# Nanobody edits at the C-terminal domain of an archaeal MCM protein

A lone glutamine, set where a helix gives way to a loop, stood out in an arginine-rich site on the target, a minichromosome maintenance (MCM) C-terminal domain-containing protein from Thermoprotei. All structures and outcomes described here were computed by a model, and none was tested experimentally.

Target: MEEAVELARSELENFLATRVSRRYRLVLKLLAQGVREWGRLKRALEDAEGRELSDRVLHEILHQLRNHSIVDEENNFTDPVVRRAALRL

Starting nanobody: EVQLAESGGGLVEPGGSLRLSCAASGRTSSIIIMGWGRQAPGKQRELVATILADGITDYVDSVKGRFTISRDNAKNTVYLQMNSLKPEDTAVYYCNAKVLRYYGPDPSSWGQGTQVTVSS

The two are predicted to dock like this:
């Protein structure tokens, strides 16, 4: 179990390493903590960054997470082991 | 920036109950975990209960079954119901909020504390 969670965390870090924006990391952390609704996600990201963000920014991030099968269309993690790994980010 | 205001502490006999409240204000949308810690005289502060945005809770063993954490997201308020209090629960109780940060580890904000004294 612990080894699987650490492998998943390493794979999340590999995914993140190919992204310039730290916003992917923040969104993953929010989703892992149970913040999944669009308005809450956008507001939390803006508060953490200290500026307003366009809808396009969050849309692209969620699009990429879905394309990589990290989350589903309802923004739930597709794999509970990956969610546990995201809690460690 | 997040501000936390605790209330509800006091003096109570062993076996009694108290309910602590903590209201968060400021940039509260970046709060991801809320909780309660306590610091007894001569000891380090310890977290005793936490609650996630989706309501999942966690407790240290010494308070399980006696303390209940809850939150009202509409009011940005967290509560700690403390039942069956023991002299060992005597401490300053601090509200805690873990705040999402763009860079580095997510820092905690702490309130000023409210004294709970359990004594005959």
């Amino acid at each position: 179990m612990e080894e699987a969670v650490e492998l998943a965390r390493s794979e999340l870090e590999n995914f993140l390493a190919t992204r310039v924006s730290r916003r992917y990391r923040l969104v993953l952390k929010l989703l892992a903590q149970g913040v999944r609704e669009w308005g809450r996600l956008k507001r939390a990201l803006e508060d953490a960054e200290g500026r307003e963000l366009s809808d396009r920014v969050l849309h692209e991030i969620l699009h990429q997470l879905r394309n990589h099968s990290i989350v589903d269309e309802e923004n739930n993690f597709t794999d509970p082991v990956v969610r546990r790994a995201a809690l460690r980010l | 920036e997040v501000q936390l205001a605790e209330s509800g502490g006091g003096l109570v006999e062993p076996g009694g109950s108290l309910r602590l409240s903590c209201a968060a204000s400021g940039r509260t949308s970046s709060i991801i975990i809320m909780g309660w810690g306590r610091q007894a005289p001569g000891k380090q502060r310890e977290l005793v209960a936490t609650i996630l945005a989706d309501g999942i809770t966690d407790y240290v063993d010494s308070v399980k079954g006696r303390f209940t954490i809850s939150r009202d997201n509409a009011k940005n308020t967290v509560y700690l119901q403390m039942n069956s209090l023991k002299p060992e629960d005597t401490a300053v109780y601090y509200c805690n909020a873990k705040v999402l940060r763009y860079y580095g580890p997510d820092p905690s904000s702490w309130g000023q504390g409210t004294q709970v004294t359990v004594s005959s």

Residues were numbered sequentially along each chain, not by an antibody scheme. Edited residues belonged to the binder and their contact partners to the target. Each mutant was built from, and compared with, the incumbent, the best design to that point.

## CDR1 and CDR2 near target Gln33

The first mutant changed leucine 52 to tyrosine in CDR2. The starting design had no reliable binding geometry, so Leu52 had no assignable partners. Predicted binding was reduced. The mutant was equally hard to place, leaving no contacts to explain the loss.

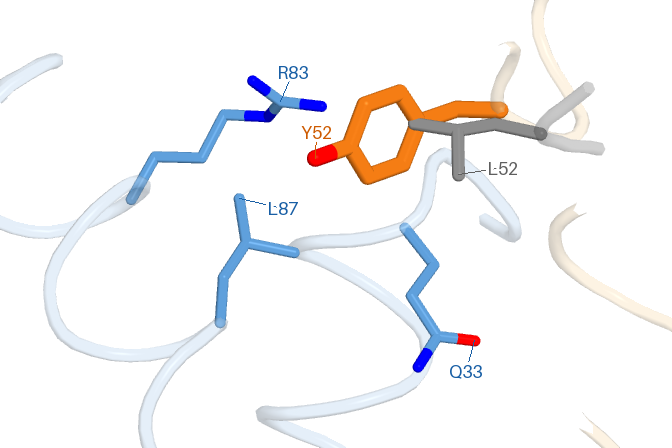
Leucine 52 to tyrosine near target Gln33, Arg83 and Leu87, with the old side chain gray, the new one orange and target residues blue. The close-ups each come from a single predicted structure, whose polar contacts are dashed; the text follows the consensus of the predictions, so the two can differ.

In CDR1, isoleucine 33 to threonine replaced another residue without defined contacts. The edit was predicted to be beneficial and was carried forward. The binder now settled into a defined position, with Thr33 hydrogen-bonded to target Gln33. Threonine probably helped by keeping a branched shape while offering a hydroxyl to the glutamine amide.

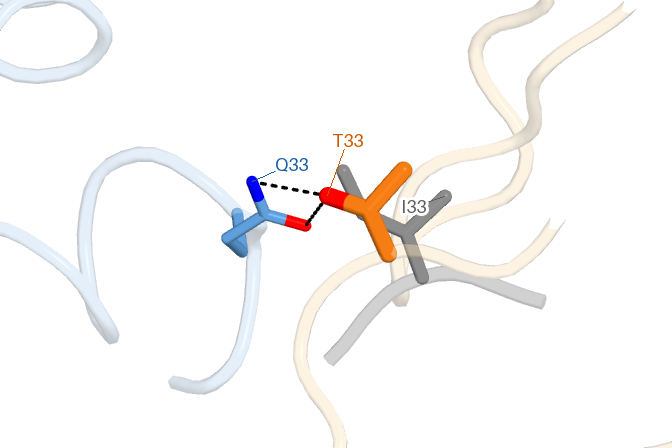
Isoleucine 33 to threonine, beside target Gln33.

## The helical face and its margins

Aspartate 106 to glutamine altered a CDR3 residue that formed a salt bridge with target Lys29. Predicted affinity fell sharply. The model no longer placed the binder with confidence, suggesting that a neutral amide could not substitute for the charge.

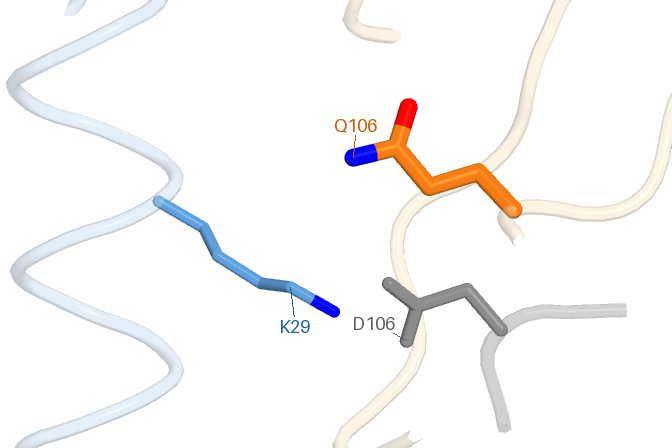
Aspartate 106 to glutamine, beside target Lys29.

The next mutant combined serine 30 to histidine with leucine 52 to arginine. Ser30 had rested against target Asp47, and Leu52 against Gln33 and Leu87. The pair was predicted to be strongly deleterious, and no dependable complex emerged. Histidine may have crowded the interface, or arginine may have suited the leucine contact poorly.

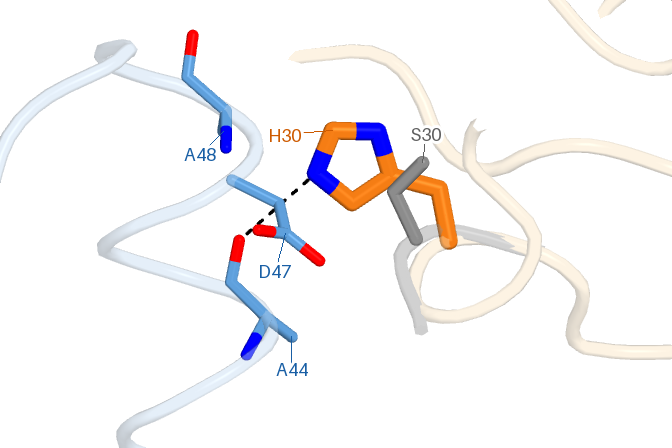
Serine 30 to histidine, with target Ala44, Asp47 and Ala48.

Serine 29 to glutamate, leucine 100 to lysine and tyrosine 102 to arginine were made together. Ser29 had touched target Arg43 and hydrogen-bonded to Asp47. Leu100 had lain against Leu26, Lys29, Leu30 and Ala48, while Tyr102 contacted Arg22, Leu26 and Glu49. Predicted binding was greatly reduced, and the binder's position became uncertain. Each new charge could have met a like charge, and lysine also intruded on a largely nonpolar patch.

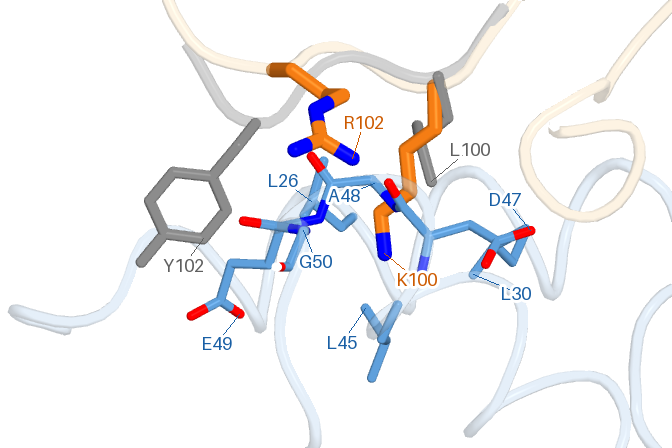
Tyrosine 102 to arginine and leucine 100 to lysine, overlaid on the earlier pose near target Leu26, Leu30, Ala48 and Glu49.

## Around target Gln33 and Arg83

Threonine 33 to tyrosine accompanied leucine 52 to methionine. The original residues had supplied a hydrogen bond to target Gln33 and packing against Gln33 and Leu87, respectively. A steep fall in predicted affinity followed, with no trustworthy pose. Tyrosine may have been too long to reproduce threonine's bond, although methionine could also have contributed.

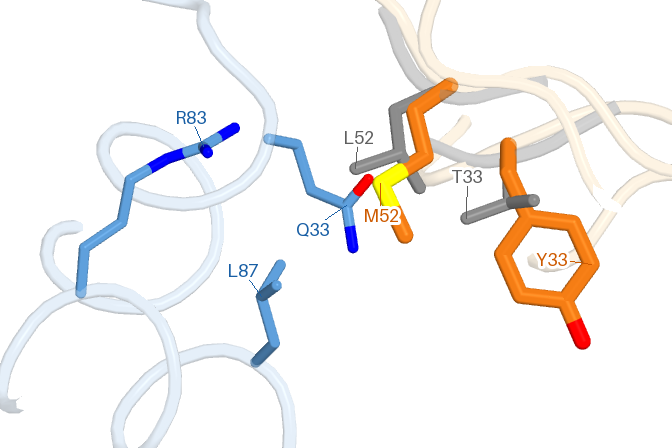
Leucine 52 to methionine and threonine 33 to tyrosine, with target Gln33, Arg83 and Leu87.

Isoleucine 56 to threonine changed a residue that only grazed target Arg83. The edit was predicted to be neutral and was not retained. Thr56 had no persistent partner, and binder Leu52 lost contact with Leu87. Position 56 appeared to be peripheral.

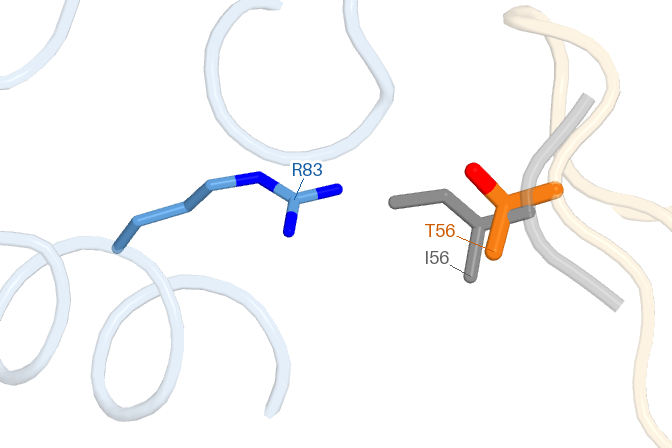
Isoleucine 56 to threonine, near target Arg83.

Alanine 53 to isoleucine enlarged a residue that touched target Gln33 and bonded to it through the backbone. Predicted affinity rose markedly, and this mutant became the incumbent. Ile53 preserved those contacts and reached Val35. The added hydrophobic packing probably outweighed binder Ser29's loss of its Arg43 contact and its backbone bond to Asp47.

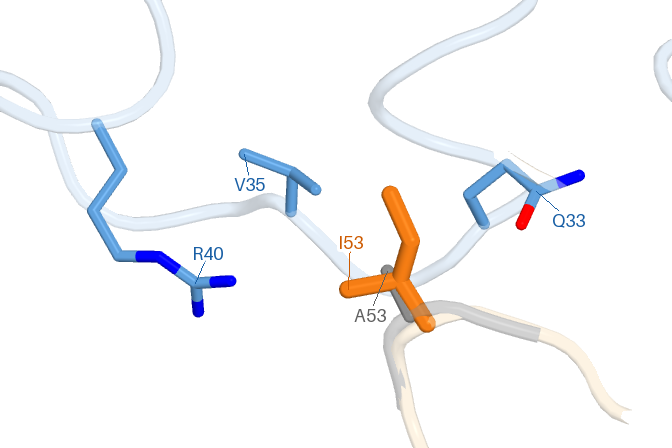
Alanine 53 to isoleucine, with target Gln33, Val35 and Arg40.

## CDR3 against target Arg22 and Leu26

One mutant carried leucine 100 to isoleucine, arginine 101 to threonine and glycine 104 to aspartate. Leu100 had covered target Leu26, Lys29, Leu30 and Ala48, whereas Arg101 merely brushed Leu26 and Gly104 brushed Arg22. Predicted binding was reduced. Asp104 formed salt bridges with Arg22, Arg25 and Lys29, and Thr101 stayed marginal. However, Ile100 retained only Leu26 and Leu30, and binder Tyr103 left Arg22. The new charge pairs apparently did not repay the lost packing.

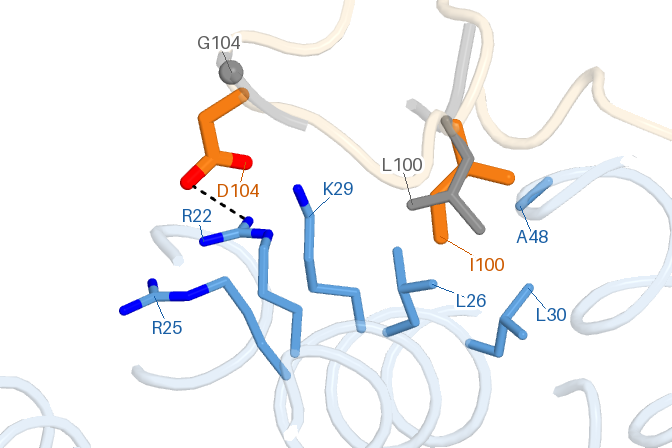
Leucine 100 to isoleucine and glycine 104 to aspartate, with target Arg22, Arg25, Leu26, Lys29, Leu30 and Ala48.

Tyrosine 102 to threonine was examined alone. Tyr102 had packed against target Arg22, Leu26 and Glu49, with a backbone hydrogen bond to Arg22. The edit was predicted to be strongly deleterious. Thr102 touched only Leu26, suggesting that the aromatic ring was needed to span this surface.

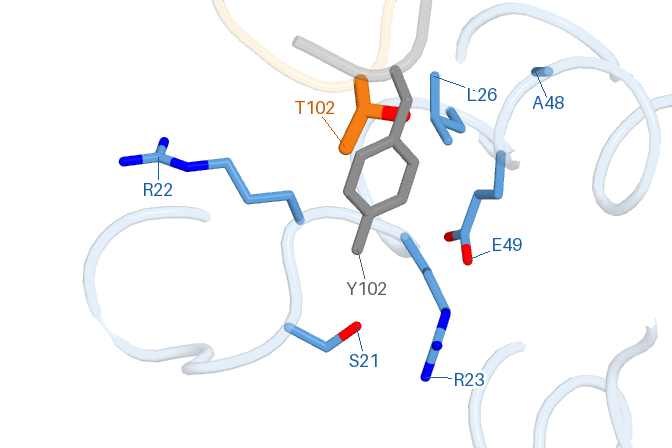
Tyrosine 102 to threonine, with target Arg22, Leu26, Ala48 and Glu49.

## The Gln33–Val35 turn and the flanking contacts

Threonine 33 to asparagine, isoleucine 53 to glutamine and aspartate 54 to threonine all affected residues hydrogen-bonded to target Gln33. Ile53 had also touched Val35, while Asp54 touched Gly34 and paired with Arg83. Predicted affinity dropped heavily, and the complex was no longer well defined. Altered hydrogen-bond geometry, lost hydrophobic contact and the missing charge were all plausible causes.

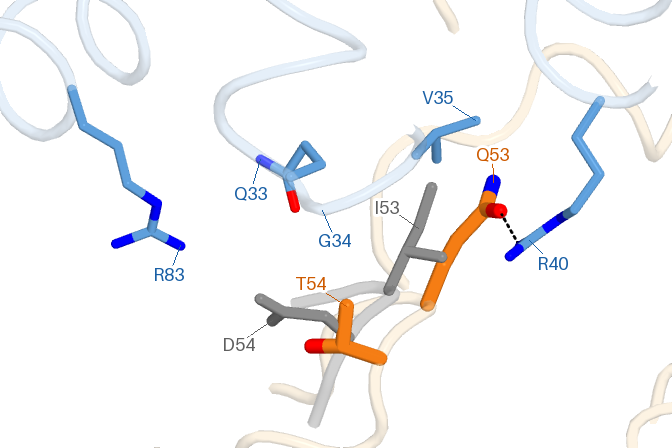
Aspartate 54 to threonine and isoleucine 53 to glutamine, with target Gln33, Gly34, Val35, Arg40 and Arg83.

Serine 30 to glycine, isoleucine 56 to threonine and serine 108 to asparagine were then combined. Ser30 had lightly touched target Asp47 and Ala48, Ile56 had skimmed Arg83, and Ser108 had no stable partner. Predicted binding was improved, and all three edits were kept. Gly30 and Asn108 made no lasting contact, Thr56 remained marginal, and binder Ser29 lost its hydrogen bond to Asp47. The contacts did not explain the gain.

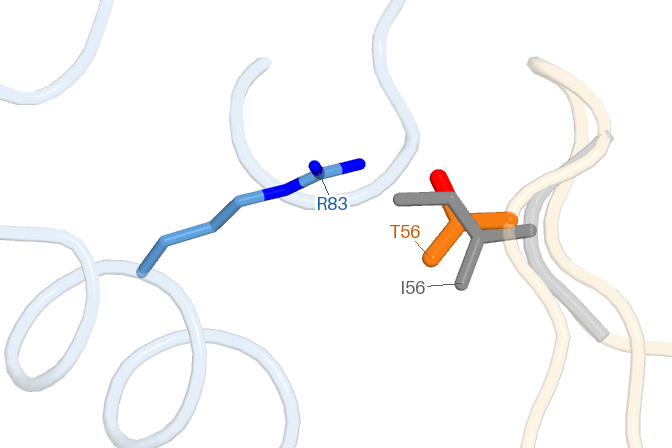
Isoleucine 56 to threonine, near target Arg83.

Another mutant joined threonine 33 to isoleucine, isoleucine 53 to arginine and tyrosine 102 to proline. Thr33 had bonded to target Gln33, Ile53 had contacted Gln33 and Val35, and Tyr102 had spanned Arg22, Leu26 and Glu49. The combination was predicted to be severely deleterious and gave no reliable pose. Each edit removed a feature favored earlier, so none could be singled out.

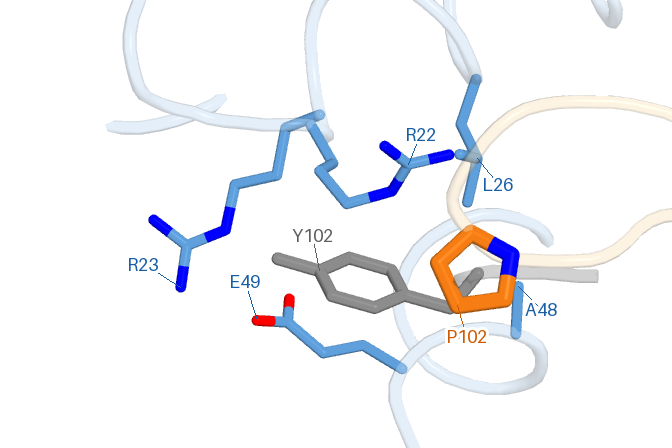
Tyrosine 102 to proline, overlaid on the earlier pose with target Arg22, Leu26, Ala48 and Glu49.

Isoleucine 32 to leucine was paired with isoleucine 53 to phenylalanine. Both old side chains had leaned on target Gln33, and Ile53 also on Val35. Predicted affinity rose, giving a new incumbent. Leu32 stayed against Gln33, while Phe53 added Gly34 and Arg40. Elsewhere in the binder, Thr33 gained a backbone bond to Gln33, Ser29 recovered its Arg43 and Asp47 contacts, and Asp54 left Gly34. The ring's wider coverage was a likely contributor, though neither edit was isolated.

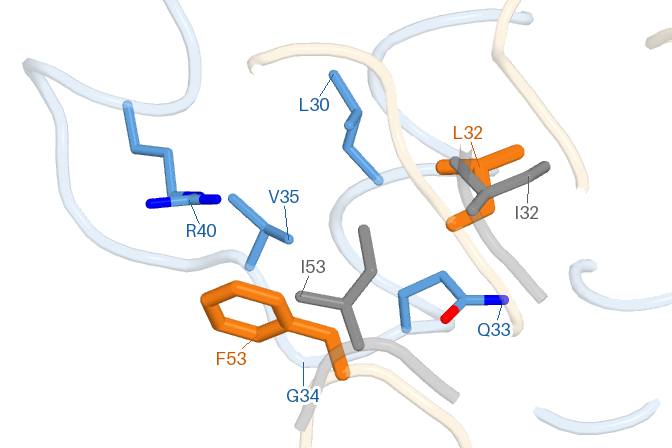
Isoleucine 53 to phenylalanine and isoleucine 32 to leucine, with target Leu30, Gln33, Gly34, Val35 and Arg40.

## The edges at target Asp47 and Arg22

Serine 29 to alanine changed a residue that touched target Arg43 and hydrogen-bonded to Asp47. Predicted binding was essentially unchanged, and the incumbent stood. Ala29 contacted Arg43 and Ala44, and it joined binder Thr28 and Asn76 in hydrogen bonding to Arg40, while Tyr102 lost Ala48. The rearranged contacts seemed to offset those lost.

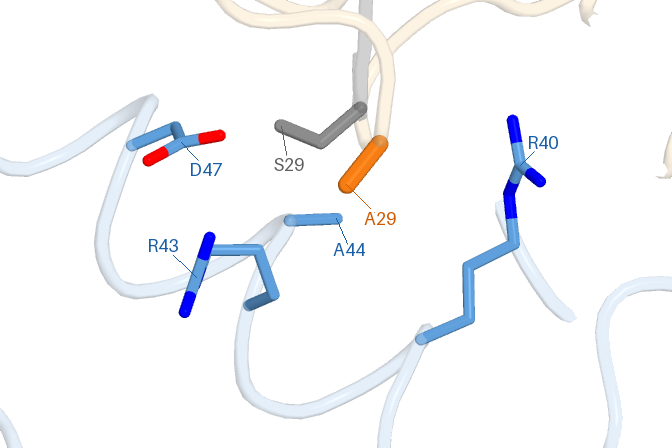
Serine 29 to alanine, with target Arg40, Arg43, Ala44 and Asp47.

Tyrosine 103 to asparagine replaced a ring that lay against target Arg22. The edit was predicted to be neutral, so tyrosine remained. Asn103 hydrogen-bonded to the same arginine, apparently an even exchange for the packing.

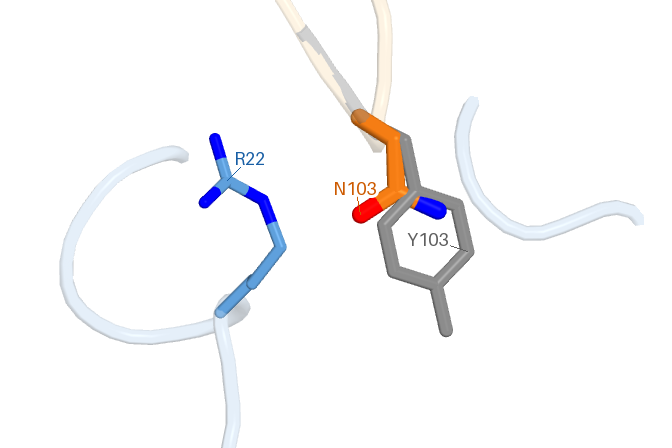
Tyrosine 103 to asparagine, beside target Arg22.

Serine 29 to valine, glycine 104 to glutamine and aspartate 106 to glutamine were introduced together. Ser29 had contacted target Arg43 and Asp47, Gly104 had just reached Arg22, and Asp106 had paired with Lys29. Predicted affinity fell substantially, and the binder could not be placed reliably. Removing Asp106 had done the same alone in an earlier incumbent and was probably sufficient here.

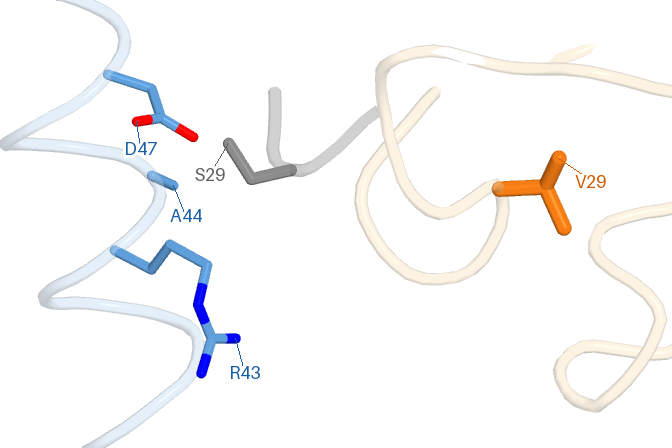
Serine 29 to valine, overlaid on the earlier pose with target Arg43, Ala44 and Asp47.

## Target Gln33 and the surrounding surface

Leucine 32 to isoleucine and threonine 33 to isoleucine restored the starting residues at these positions. Leu32 had packed against target Gln33, and Thr33 had bonded to it through side chain and backbone. Predicted binding was much reduced. Ile32 kept its contact, but Ile33 scarcely reached the glutamine. Binder Leu52 lost its Gln33 packing, Phe53 its backbone bond and Tyr102 its Ala48 contact. Since earlier incumbents had tolerated Ile32, the missing hydroxyl was the likelier cause.

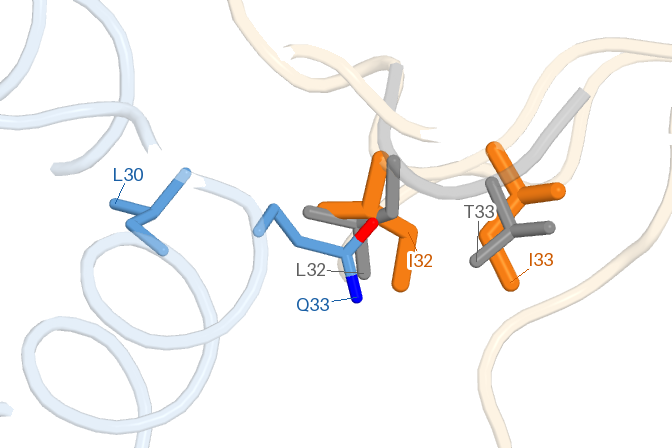
Leucine 32 to isoleucine and threonine 33 to isoleucine, with target Leu30 and Gln33.

Leucine 32 to threonine, phenylalanine 53 to histidine and tyrosine 102 to aspartate formed one mutant. Leu32 had touched target Gln33, Phe53 had covered Gln33, Gly34, Val35 and Arg40, and Tyr102 had covered Arg22, Leu26, Ala48 and Glu49. The set was predicted to be strongly deleterious. Thr32 still met Gln33, His53 hydrogen-bonded to Arg40 but left Gly34, and Asp102 paired with Arg22 but lost Ala48 and Glu49. CDR3 gained backbone bonds to Lys29, while binder Ser29 lost its contacts and Thr33 its backbone bond. New polar contacts again seemed unable to replace packing.

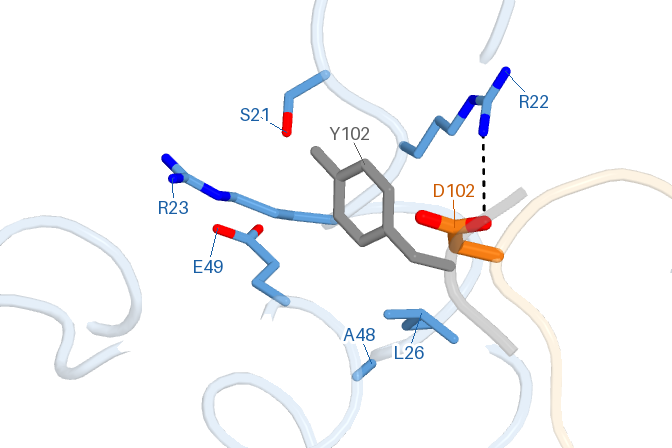
Tyrosine 102 to aspartate, with target Arg22, Leu26, Ala48 and Glu49.

## The assembled interface

The best design carried Gly30, Leu32, Thr33, Phe53, Thr56 and Asn108. Its interface was modelled with confidence, and its predicted binding was greatly improved over the start.

Final nanobody: EVQLAESGGGLVEPGGSLRLSCAASGRTSGILTMGWGRQAPGKQRELVATILFDGTTDYVDSVKGRFTISRDNAKNTVYLQMNSLKPEDTAVYYCNAKVLRYYGPDPNSWGQGTQVTVSS

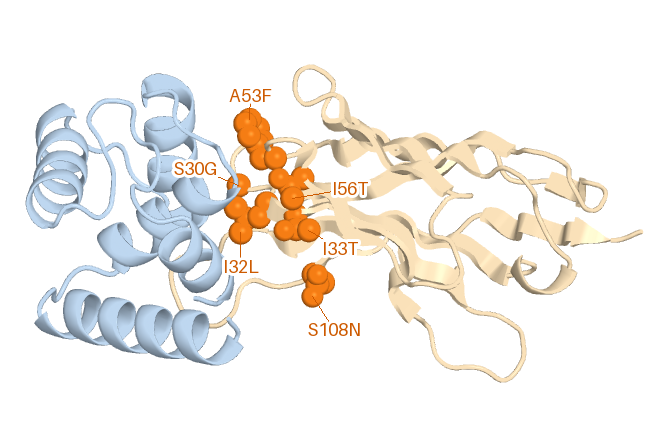
The final complex, with the target pale blue, the binder pale orange and side chains differing from the start as orange spheres.

The predictions favored a binder that enclosed target Gln33, using the small hydroxyl side chain of Thr33, packing from Leu32 and Leu52, and backbone bonds from positions 53 and 54. A large hydrophobic residue at binder position 53 suited target Val35. In CDR3, they favored Leu100 on the Leu26–Leu30 patch, aromatic Tyr102 across Arg22, Leu26 and Glu49, and acidic Asp106 opposite Lys29. Binder Asp54 paired with Arg83, although its contribution was never isolated. Binder positions 29, 56 and 103 tolerated the small substitutions tried singly.

The predictions argued against removing the hydroxyl at binder position 33, shrinking Tyr102 or neutralizing Asp106. Less certainly, because such edits came in groups, they disfavored adding positive charge against this basic surface and giving up packing for new salt bridges.